Target, a DUF3024 domain-containing protein from Aquimarina: MDASKIVDFNKAIIDSFIEELRPPADKRDQIDIGYKLVSKAYEFSEIRPDWMDASKKMEFPFAKIRYVKSQKVWKLYWMRGSGKWELYPELSDSESLQEVLQIIKEDKLHCFFG

Starting nanobody (VHH): QVQLQESGGGLVQAGGSLRLSCAASGSTLSTYNVGWYRQAPGKEREFVAGIDPDGYIKYADSVKGRFTISRDNDTVYLQMNSLKPEDTAVYYCAALNPKARYRRGYEIYWGQGTQVTVSS

Backbone model:
């Protein structure tokens, strides 16, 4: 499977995860979640209007996942209060994208949503 | 749950002053981002002034030098000087806990508004 098809497959799974996790449509102008692909990592953020300028959107990163091709695993990171990414505690590397997304959704250690 | 109440609105002549207050029932506003917004008839609600828990303050360009936002523990104030007819609007207080997260209590609380009318 070429790299283009792998990225498309992951995007479809992650888009579905985001739709499942997003707030109801009528609340999305106040708070939403989304992701972006940055240097082959998927970075997840809360999206809010700037408190003091509603025309401006603010992103607050909370999770990052990255596929390490040489090891054939996903790595999961969370955002520390320091502003630095750290590997998620209690997760060894996972071959399953769905497993990693489920960990983010469950947030058992309160690392992603506090 | 935070309930906000604005007060201090009224009718004033151009060049005059008013002081608006925003108080929360059963809570203090000292840990909240607190802002004043206004909405004139037929216009969208617009930001006027805000203050965060660290004391950082921002004003809309249209009110800089004329309006002053301040806070004690329970109350946020908006001192409005050199009022113009263009400042006529319903003024709303809004509060947000900056530490609240998605799925962990994030909400913007709005007051009911107080009318400010500036006559020429």
């Amino acid at each position: 499977m070429d790299a283009s098809k792998i990225v498309d497959f992951n995007k479809a799974i992650i888009d579905s995860f985001i739709e499942e996790l997003r707030p109801p449509a009528d609340k999305r102008d106040q708070i939403d979640i989304g992701y972006k692909l940055v240097s082959k990592a998927y970075e997840f953020s809360e999206i809010r209007p700037d408190w003091m300028d509603a025309s401006k959107k603010m992103e607050f990163p909370f999770a990052k996942i990255r596929y390490v091709k040489s090891q054939k695993v996903w790595k999961l990171y969370w955002m520390r209060g320091s502003g630095k990414w750290e590997l998620y505690p209690e997760l060894s590397d996972s071959e399953s994208l769905q497993e990693v997304l489920q960990i983010i959704k469950e947030d058992k250690l309160h690392c992603f949503f506090g | 749950q935070v309930q906000l109440q604005e007060s201090g609105g009224g009718l004033v002549q151009a060049g005059g002053s008013l002081r608006l207050s925003c108080a929360a029932s059963g809570s203090t506003l000292s840990t909240y981002n607190v802002g004043w917004y206004r909405q004139a008839p037929g216009k969208e609600r617009e930001f006027v002034a805000g203050i965060d828990p660290d004391g950082y303050i921002k004003y809309a360009d249209s009110v800089k030098g004329r309006f002053t936002i301040s806070r004690d523990n329970d109350t946020v104030y908006l001192q409005m000087n050199s009022l113009k007819p263009e400042d006529t609007a319903v003024y709303y207080c809004a509060a947000l806990n900056p530490k609240a997260r998605y799925r962990r209590g994030y909400e913007i609380y709005w007051g009911q508004g107080t009318q400010v009318t500036v006559s020429s």

The site on the target combined helix residues such as Leu21 and Gln30, strand residues including Glu46 and Arg48, and loops carrying Pro23, Ile31, Trp51, Met52, Asp107 and Phe113. All structures and binding effects here were computed, not measured. Residues are numbered sequentially along each chain, without an antibody scheme. Each mutant was compared with the working design, the best so far, which was initially the starting nanobody.

## Mutant 1: positions 101 and 102

In the binder's CDR3, arginine 101 went to tryptophan and tyrosine 102 to phenylalanine. Arg101 had formed a salt bridge with target Glu46, while Tyr102 had packed against Pro23, Ile31 and Ile33 and hydrogen-bonded to the Leu21 backbone. The mutant was predicted to bind less tightly than the working design and was dropped. It could not be placed reliably. Losing the charge may have mattered, but the two mutations were not separated.

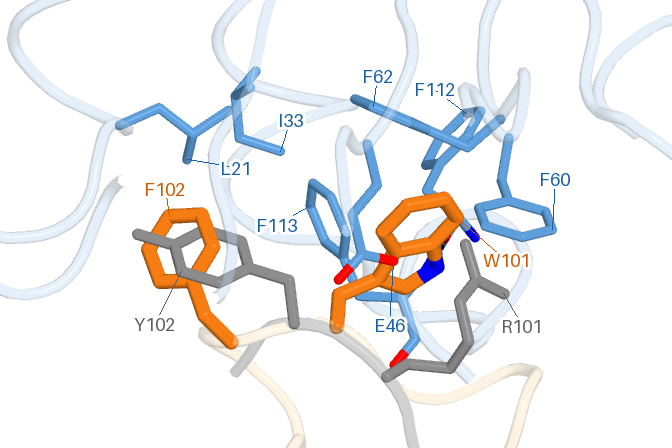
Arginine 101 to tryptophan and tyrosine 102 to phenylalanine near target Leu21, Glu46 and Phe113, with old side chains gray, new ones orange and target residues blue. These views use one predicted model apiece and draw its polar contacts as dashes; only those that persist from model to model count as bonds in the text.

## Mutant 2: positions 33 and 102

Asparagine 33 to valine, in CDR1, accompanied tyrosine 102 to lysine. Asn33 had rested on target Trp51, and Tyr102 on a largely nonpolar patch. The predicted hold on the target was much looser, and both mutations were discarded. No dependable pose emerged. A charged lysine plausibly suited that patch poorly, though the valine may have contributed.

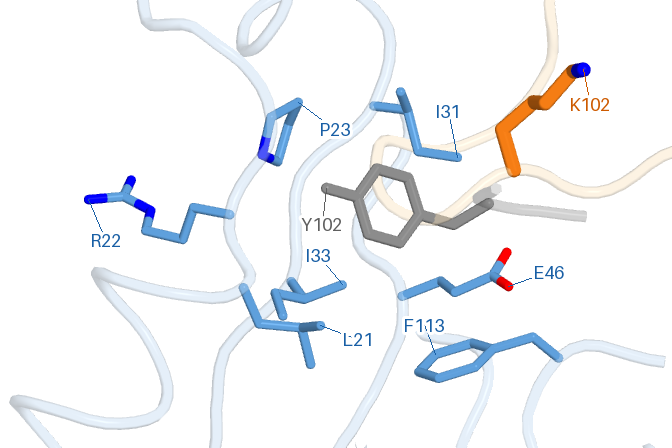
Tyrosine 102 to lysine, overlaid on the earlier pose near target Pro23, Ile31 and Ile33.

## Mutant 3: position 35

Glycine 35 to arginine altered a CDR1 residue that had only grazed target Trp51. For this binder, the mutation was predicted to hinder binding and was not kept. The complex was uncertain; a long, charged side chain probably lacked room where glycine had sat.

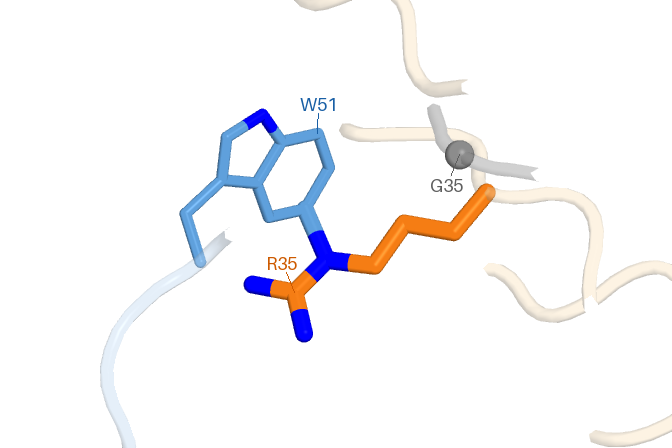
Glycine 35 to arginine beside target Trp51.

## Mutant 4: positions 98 and 106

This CDR3 mutant combined proline 98 to histidine with tyrosine 106 to glutamine. Pro98 had brushed target Arg48, while Tyr106 had packed on Ile31 and Arg48 and hydrogen-bonded to the Gln30 backbone. In the prediction it behaved as a compromised binder and was set aside. Its placement was unreliable, perhaps through loss of the aromatic ring, the proline's stiffness, or both.

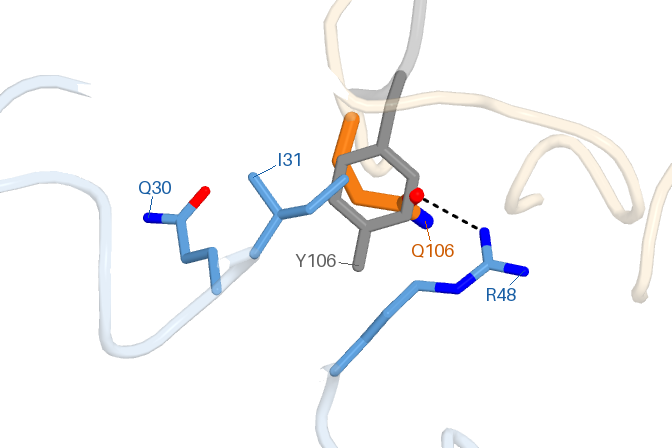
Tyrosine 106 to glutamine near target Gln30, Ile31 and Arg48.

## Mutant 5: position 100

Alanine 100 to proline changed a CDR3 residue whose backbone had hydrogen-bonded to target Arg48. The modelled result was impaired binding, so alanine stayed. No clear binding pose was found. Proline lacks an amide hydrogen and restricts the backbone, which may have disturbed that bond or the loop's shape.

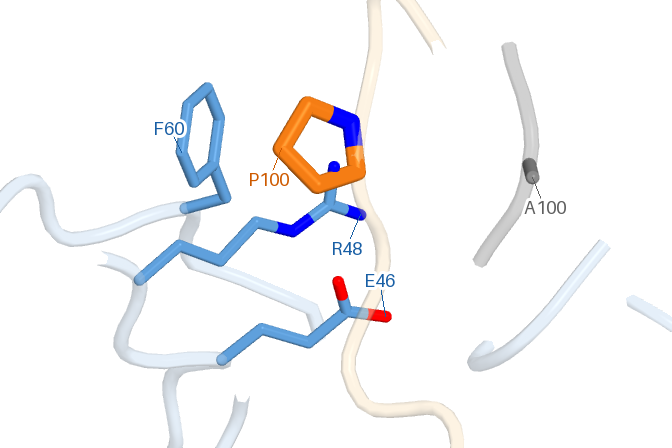
Alanine 100 to proline, overlaid on the earlier pose near target Glu46, Arg48 and Phe60.

## Mutant 6: positions 95 and 101

Alanine 95 to leucine came with arginine 101 to glutamate. Ala95 had made no lasting target contact, whereas Arg101 had paired with target Glu46 and packed on Phe113. Introduced together, the mutations were predicted to impair binding and were rejected. The pose was unresolved. Glutamate would be expected to repel Glu46, though the leucine's share was unknown.

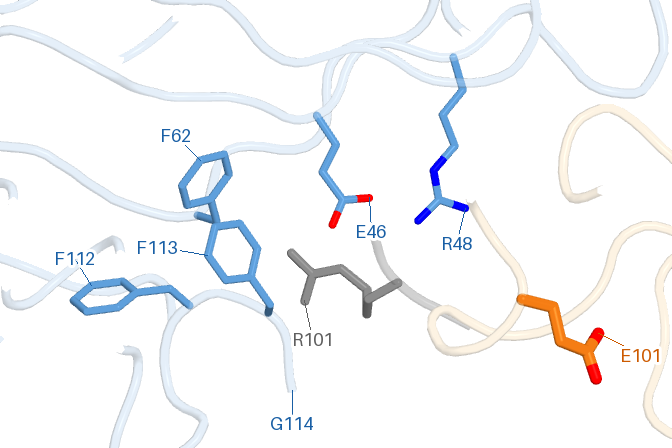
Arginine 101 to glutamate, overlaid on the earlier pose near target Glu46, Arg48 and Phe113.

## Mutant 7: positions 102 and 104

Tyrosine 102 to methionine was paired with arginine 104 to tyrosine. Tyr102 had covered the target's nonpolar patch, and Arg104, also in CDR3, had formed a salt bridge with Asp107 and hydrogen bonds to His110 and the Gly114 backbone. The mutant was expected to bind less tightly, leaving the working design unchanged. Its contacts could not be established; losing either the ring at 102 or the charge at 104 could have been responsible.

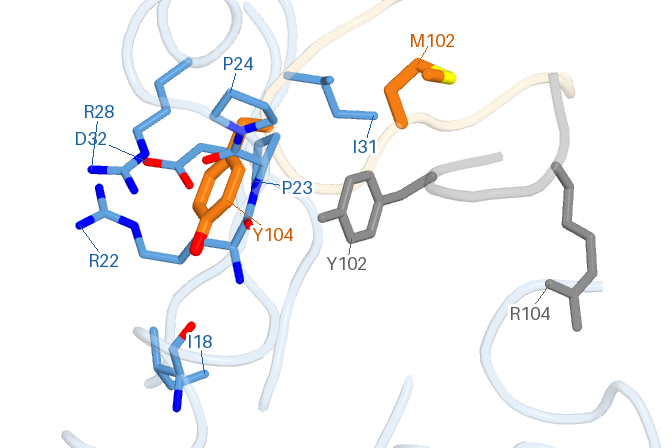
Tyrosine 102 to methionine and arginine 104 to tyrosine, overlaid on the earlier pose near target Arg22, Pro23 and Ile31.

## Mutant 8: positions 102 and 103

Tyrosine 102 went to glycine and arginine 103 to proline. Next to Tyr102's patch, Arg103 had lain against target Leu21 and Phe113 and hydrogen-bonded to the Lys105 backbone. The computed grip was looser, and neither mutation was retained. No trustworthy complex resulted. The pair removed two large side chains and probably reshaped CDR3 as well.

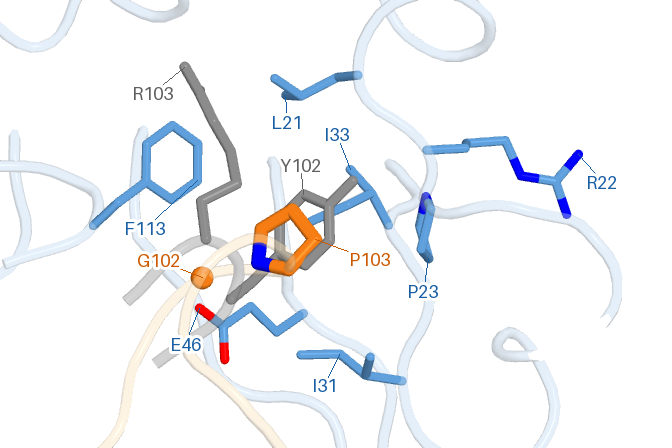
Tyrosine 102 to glycine and arginine 103 to proline near target Leu21, Pro23 and Phe113.

## Mutant 9: positions 100 and 104

Alanine 100 to glycine joined arginine 104 to valine. Ala100 had bonded through its backbone to target Arg48, and Arg104 had engaged Asp107 and His110. The combination was predicted to hinder binding and was dropped. Its position on the target was uncertain. Valine could not replace arginine's polar contacts, and glycine may have loosened the loop.

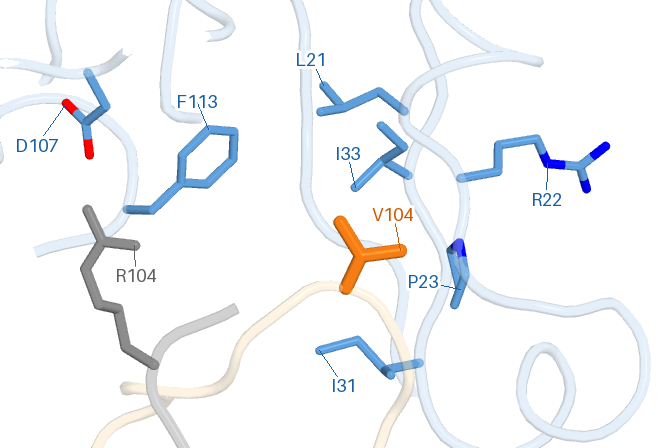
Arginine 104 to valine, overlaid on the earlier pose near target Leu21, Asp107 and Phe113.

## Mutant 10: position 56

Tyrosine 56 to aspartate replaced a CDR2 ring that had packed on target Met52. The mutant behaved in the model as roughly equivalent to the working design, which stayed in place. Asp56 only skimmed Met52, suggesting that the ring's packing had contributed little.

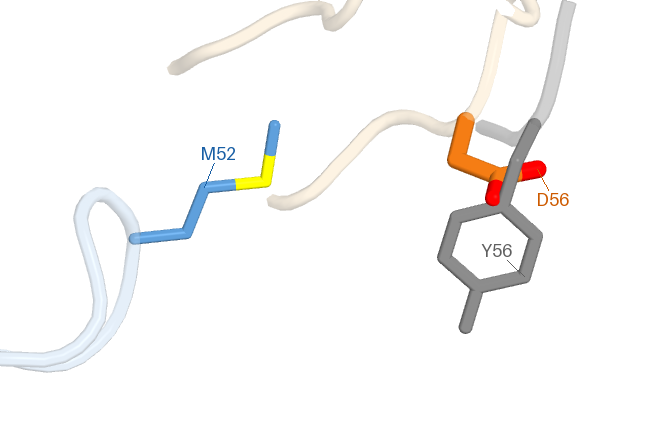
Tyrosine 56 to aspartate beside target Met52.

## Mutant 11: position 104

Arginine 104 to glutamate reversed the charge facing target Asp107, at a residue that had also packed on Phe113 and Gly114. The prediction was impaired binding, so arginine remained. No firm pose was obtained. With this mutation isolated, the likely explanation was a salt bridge exchanged for repulsion.

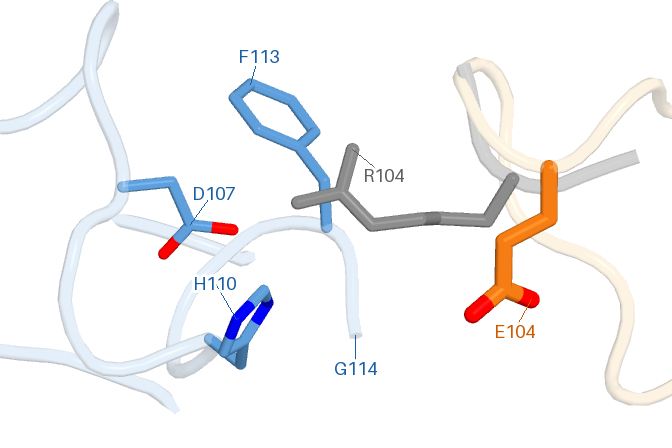
Arginine 104 to glutamate near target Asp107, His110, Phe113 and Gly114.

## Mutant 12: positions 102 and 103

Tyrosine 102 to leucine came with arginine 103 to glutamate. Both original residues had touched target Leu21 and Phe113. In this binder, the pair was computed to impair binding and was discarded. The interface was poorly defined. Leucine may have covered less surface than the ring, and glutamate could not donate arginine's hydrogen bond to the target's Lys105 backbone.

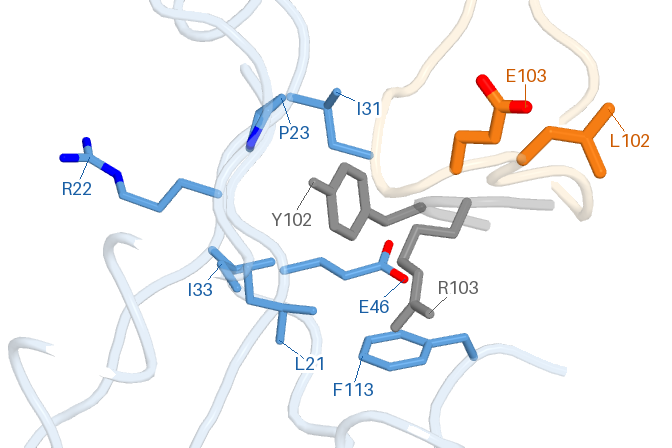
Tyrosine 102 to leucine and arginine 103 to glutamate, overlaid on the earlier pose near target Leu21, Ile31 and Phe113.

## Mutant 13: position 106

Tyrosine 106 to asparagine shortened the side chain that had reached target Gln30, Ile31 and Arg48. The mutant was predicted to bind less tightly and was not kept. It lacked a convincing pose. A small amide probably could not supply the ring's broad packing surface.

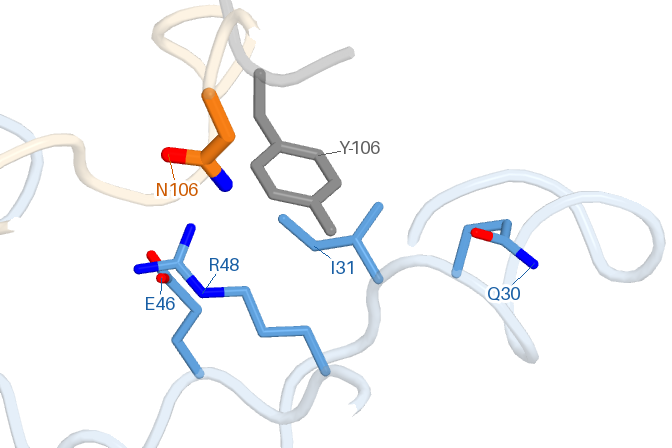
Tyrosine 106 to asparagine near target Gln30, Ile31 and Arg48.

## Mutant 14: positions 100 and 106

Alanine 100 went to tyrosine and tyrosine 106 to methionine. Both had contacted target Arg48, through backbone and side chain respectively. The modelled hold was looser, so the working design stood. Placement was doubtful. Flexible methionine may have been a poor substitute for a flat ring, but an effect of Tyr100 could not be excluded.

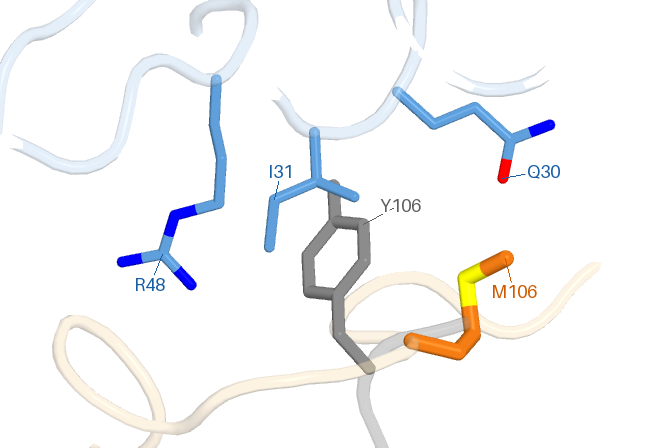
Tyrosine 106 to methionine near target Gln30, Ile31 and Arg48.

## Mutant 15: position 101

Arginine 101 to lysine preserved the positive charge that had paired with target Glu46. Arg101 had also packed on Phe113 and hydrogen-bonded to the Phe112 backbone. The mutation was predicted to hinder binding and was rejected. No reliable complex formed in the model. Charge alone seemed insufficient, perhaps because arginine's flat guanidinium group can pack while donating hydrogen bonds in several directions.

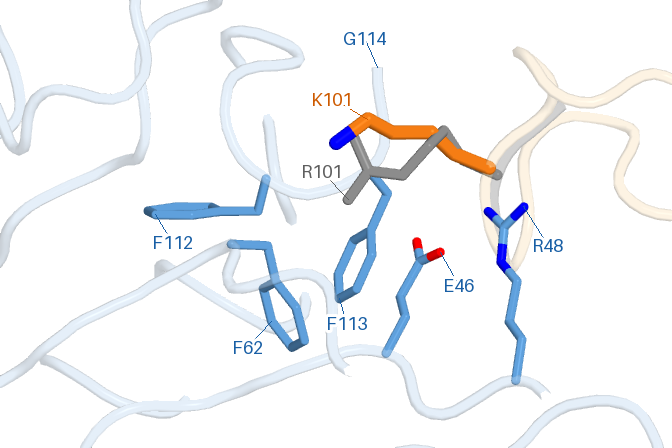
Arginine 101 to lysine near target Glu46, Phe112 and Phe113.

## Mutant 16: positions 56 and 96

Tyrosine 56 to lysine was combined with leucine 96 to phenylalanine in CDR3. Tyr56 had packed on target Met52, and Leu96 had just reached Trp51. The mutant behaved in the prediction as an improved binder and became the working design. Phe96 packed on Trp51, Lys56 made no persistent contact, and binder Tyr106 lost its hydrogen bond to target Gln30. Aromatic packing was a plausible source of the gain, although neither mutation was tested alone.

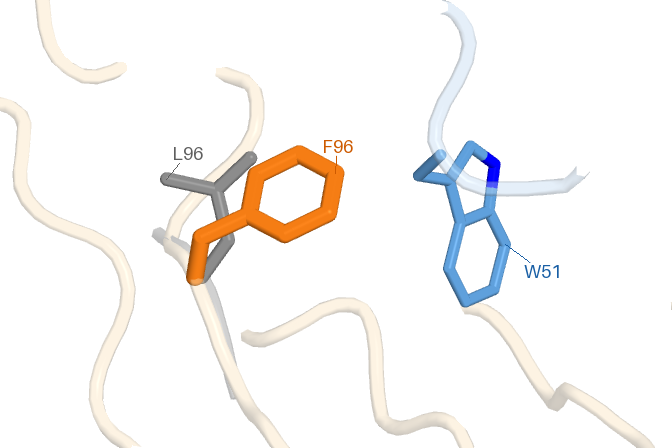
Leucine 96 to phenylalanine beside target Trp51.

## Mutant 17: positions 56 and 108

Lysine 56 to aspartate accompanied isoleucine 108 to valine in CDR3. Lys56 had no steady partner, while Ile108 had packed on target Gln30 and hydrogen-bonded to it through the backbone. The computed result was improved binding, and both mutations were carried forward. Asp56 also lacked a steady partner, and Val108 kept the packing without the hydrogen bond. These contacts did not explain the gain.

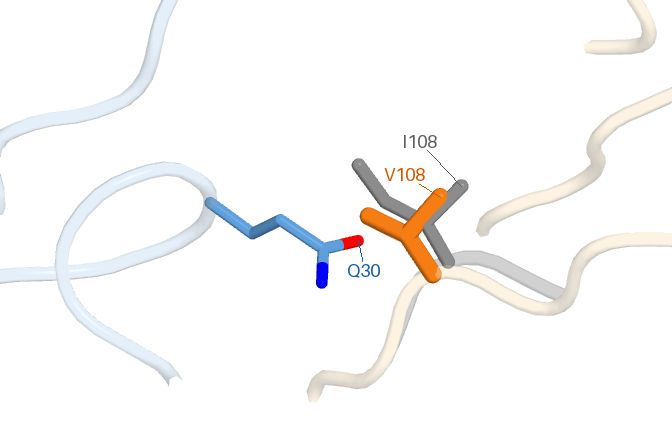
Isoleucine 108 to valine beside target Gln30.

## Mutant 18: position 100

Alanine 100 to leucine enlarged the residue whose backbone had bonded to target Arg48. Introduced into the working design, it was predicted to improve binding and was kept. The backbone bond persisted, with no new side-chain contact. Binder Arg101 lost its hydrogen bond to target Phe112, and Tyr102 lost its bond to Leu21 and its packing on Ile33. Leucine may have adjusted the loop's shape, but the contacts left the cause unclear.

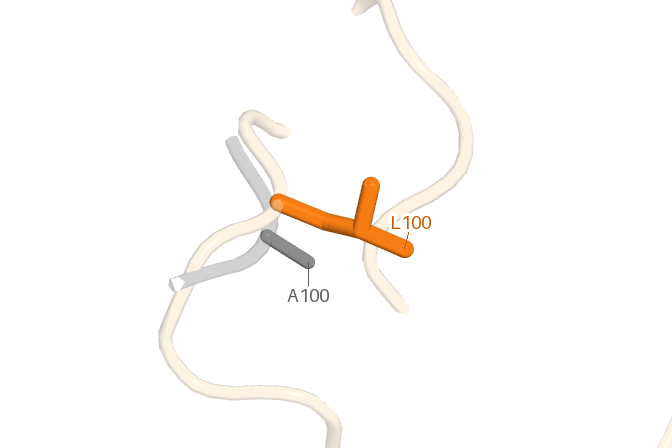
Alanine 100 to leucine, with no target residue close enough to be drawn.

## The final design

Mutant 18 was the best overall: QVQLQESGGGLVQAGGSLRLSCAASGSTLSTYNVGWYRQAPGKEREFVAGIDPDGDIKYADSVKGRFTISRDNDTVYLQMNSLKPEDTAVYYCAAFNPKLRYRRGYEVYWGQGTQVTVSS

It differed from the start by Asp56, Phe96, Leu100 and Val108, and had a confidently modelled interface and far better predicted binding.

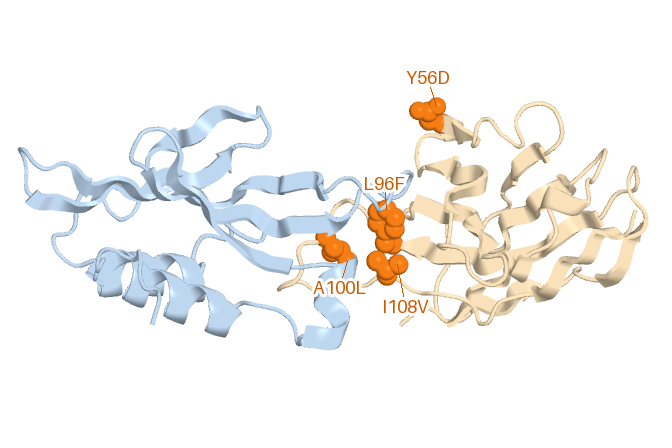
The final complex, with the target pale blue, the binder pale orange and side chains differing from the start as orange spheres.

## What the target wanted

The predictions favored an interface carried by CDR3. Binder Arg101 paired with target Glu46, finally also bonding to the Phe60 and Pro61 backbone, and even lysine was no substitute. Arg104 paired with target Asp107, and Arg103 packed on Leu21 and Phe113. Tyrosines were favored at binder 102, against target Pro23 and Ile31, and at 106, against Ile31 and Arg48, apparently more for their rings than their hydroxyls. Positions 102 and 103, however, were only changed in double mutants.

Around target Trp51 and Met52, the best design added Phe96 to the binder's existing Asn33, Tyr37, Phe47 and Lys58. Position 56 was tolerant, and leucine was favored at 100. The predictions argued against acidic residues facing target Glu46 or Asp107, and against a small polar residue at binder 106, proline at 100 or arginine at 35.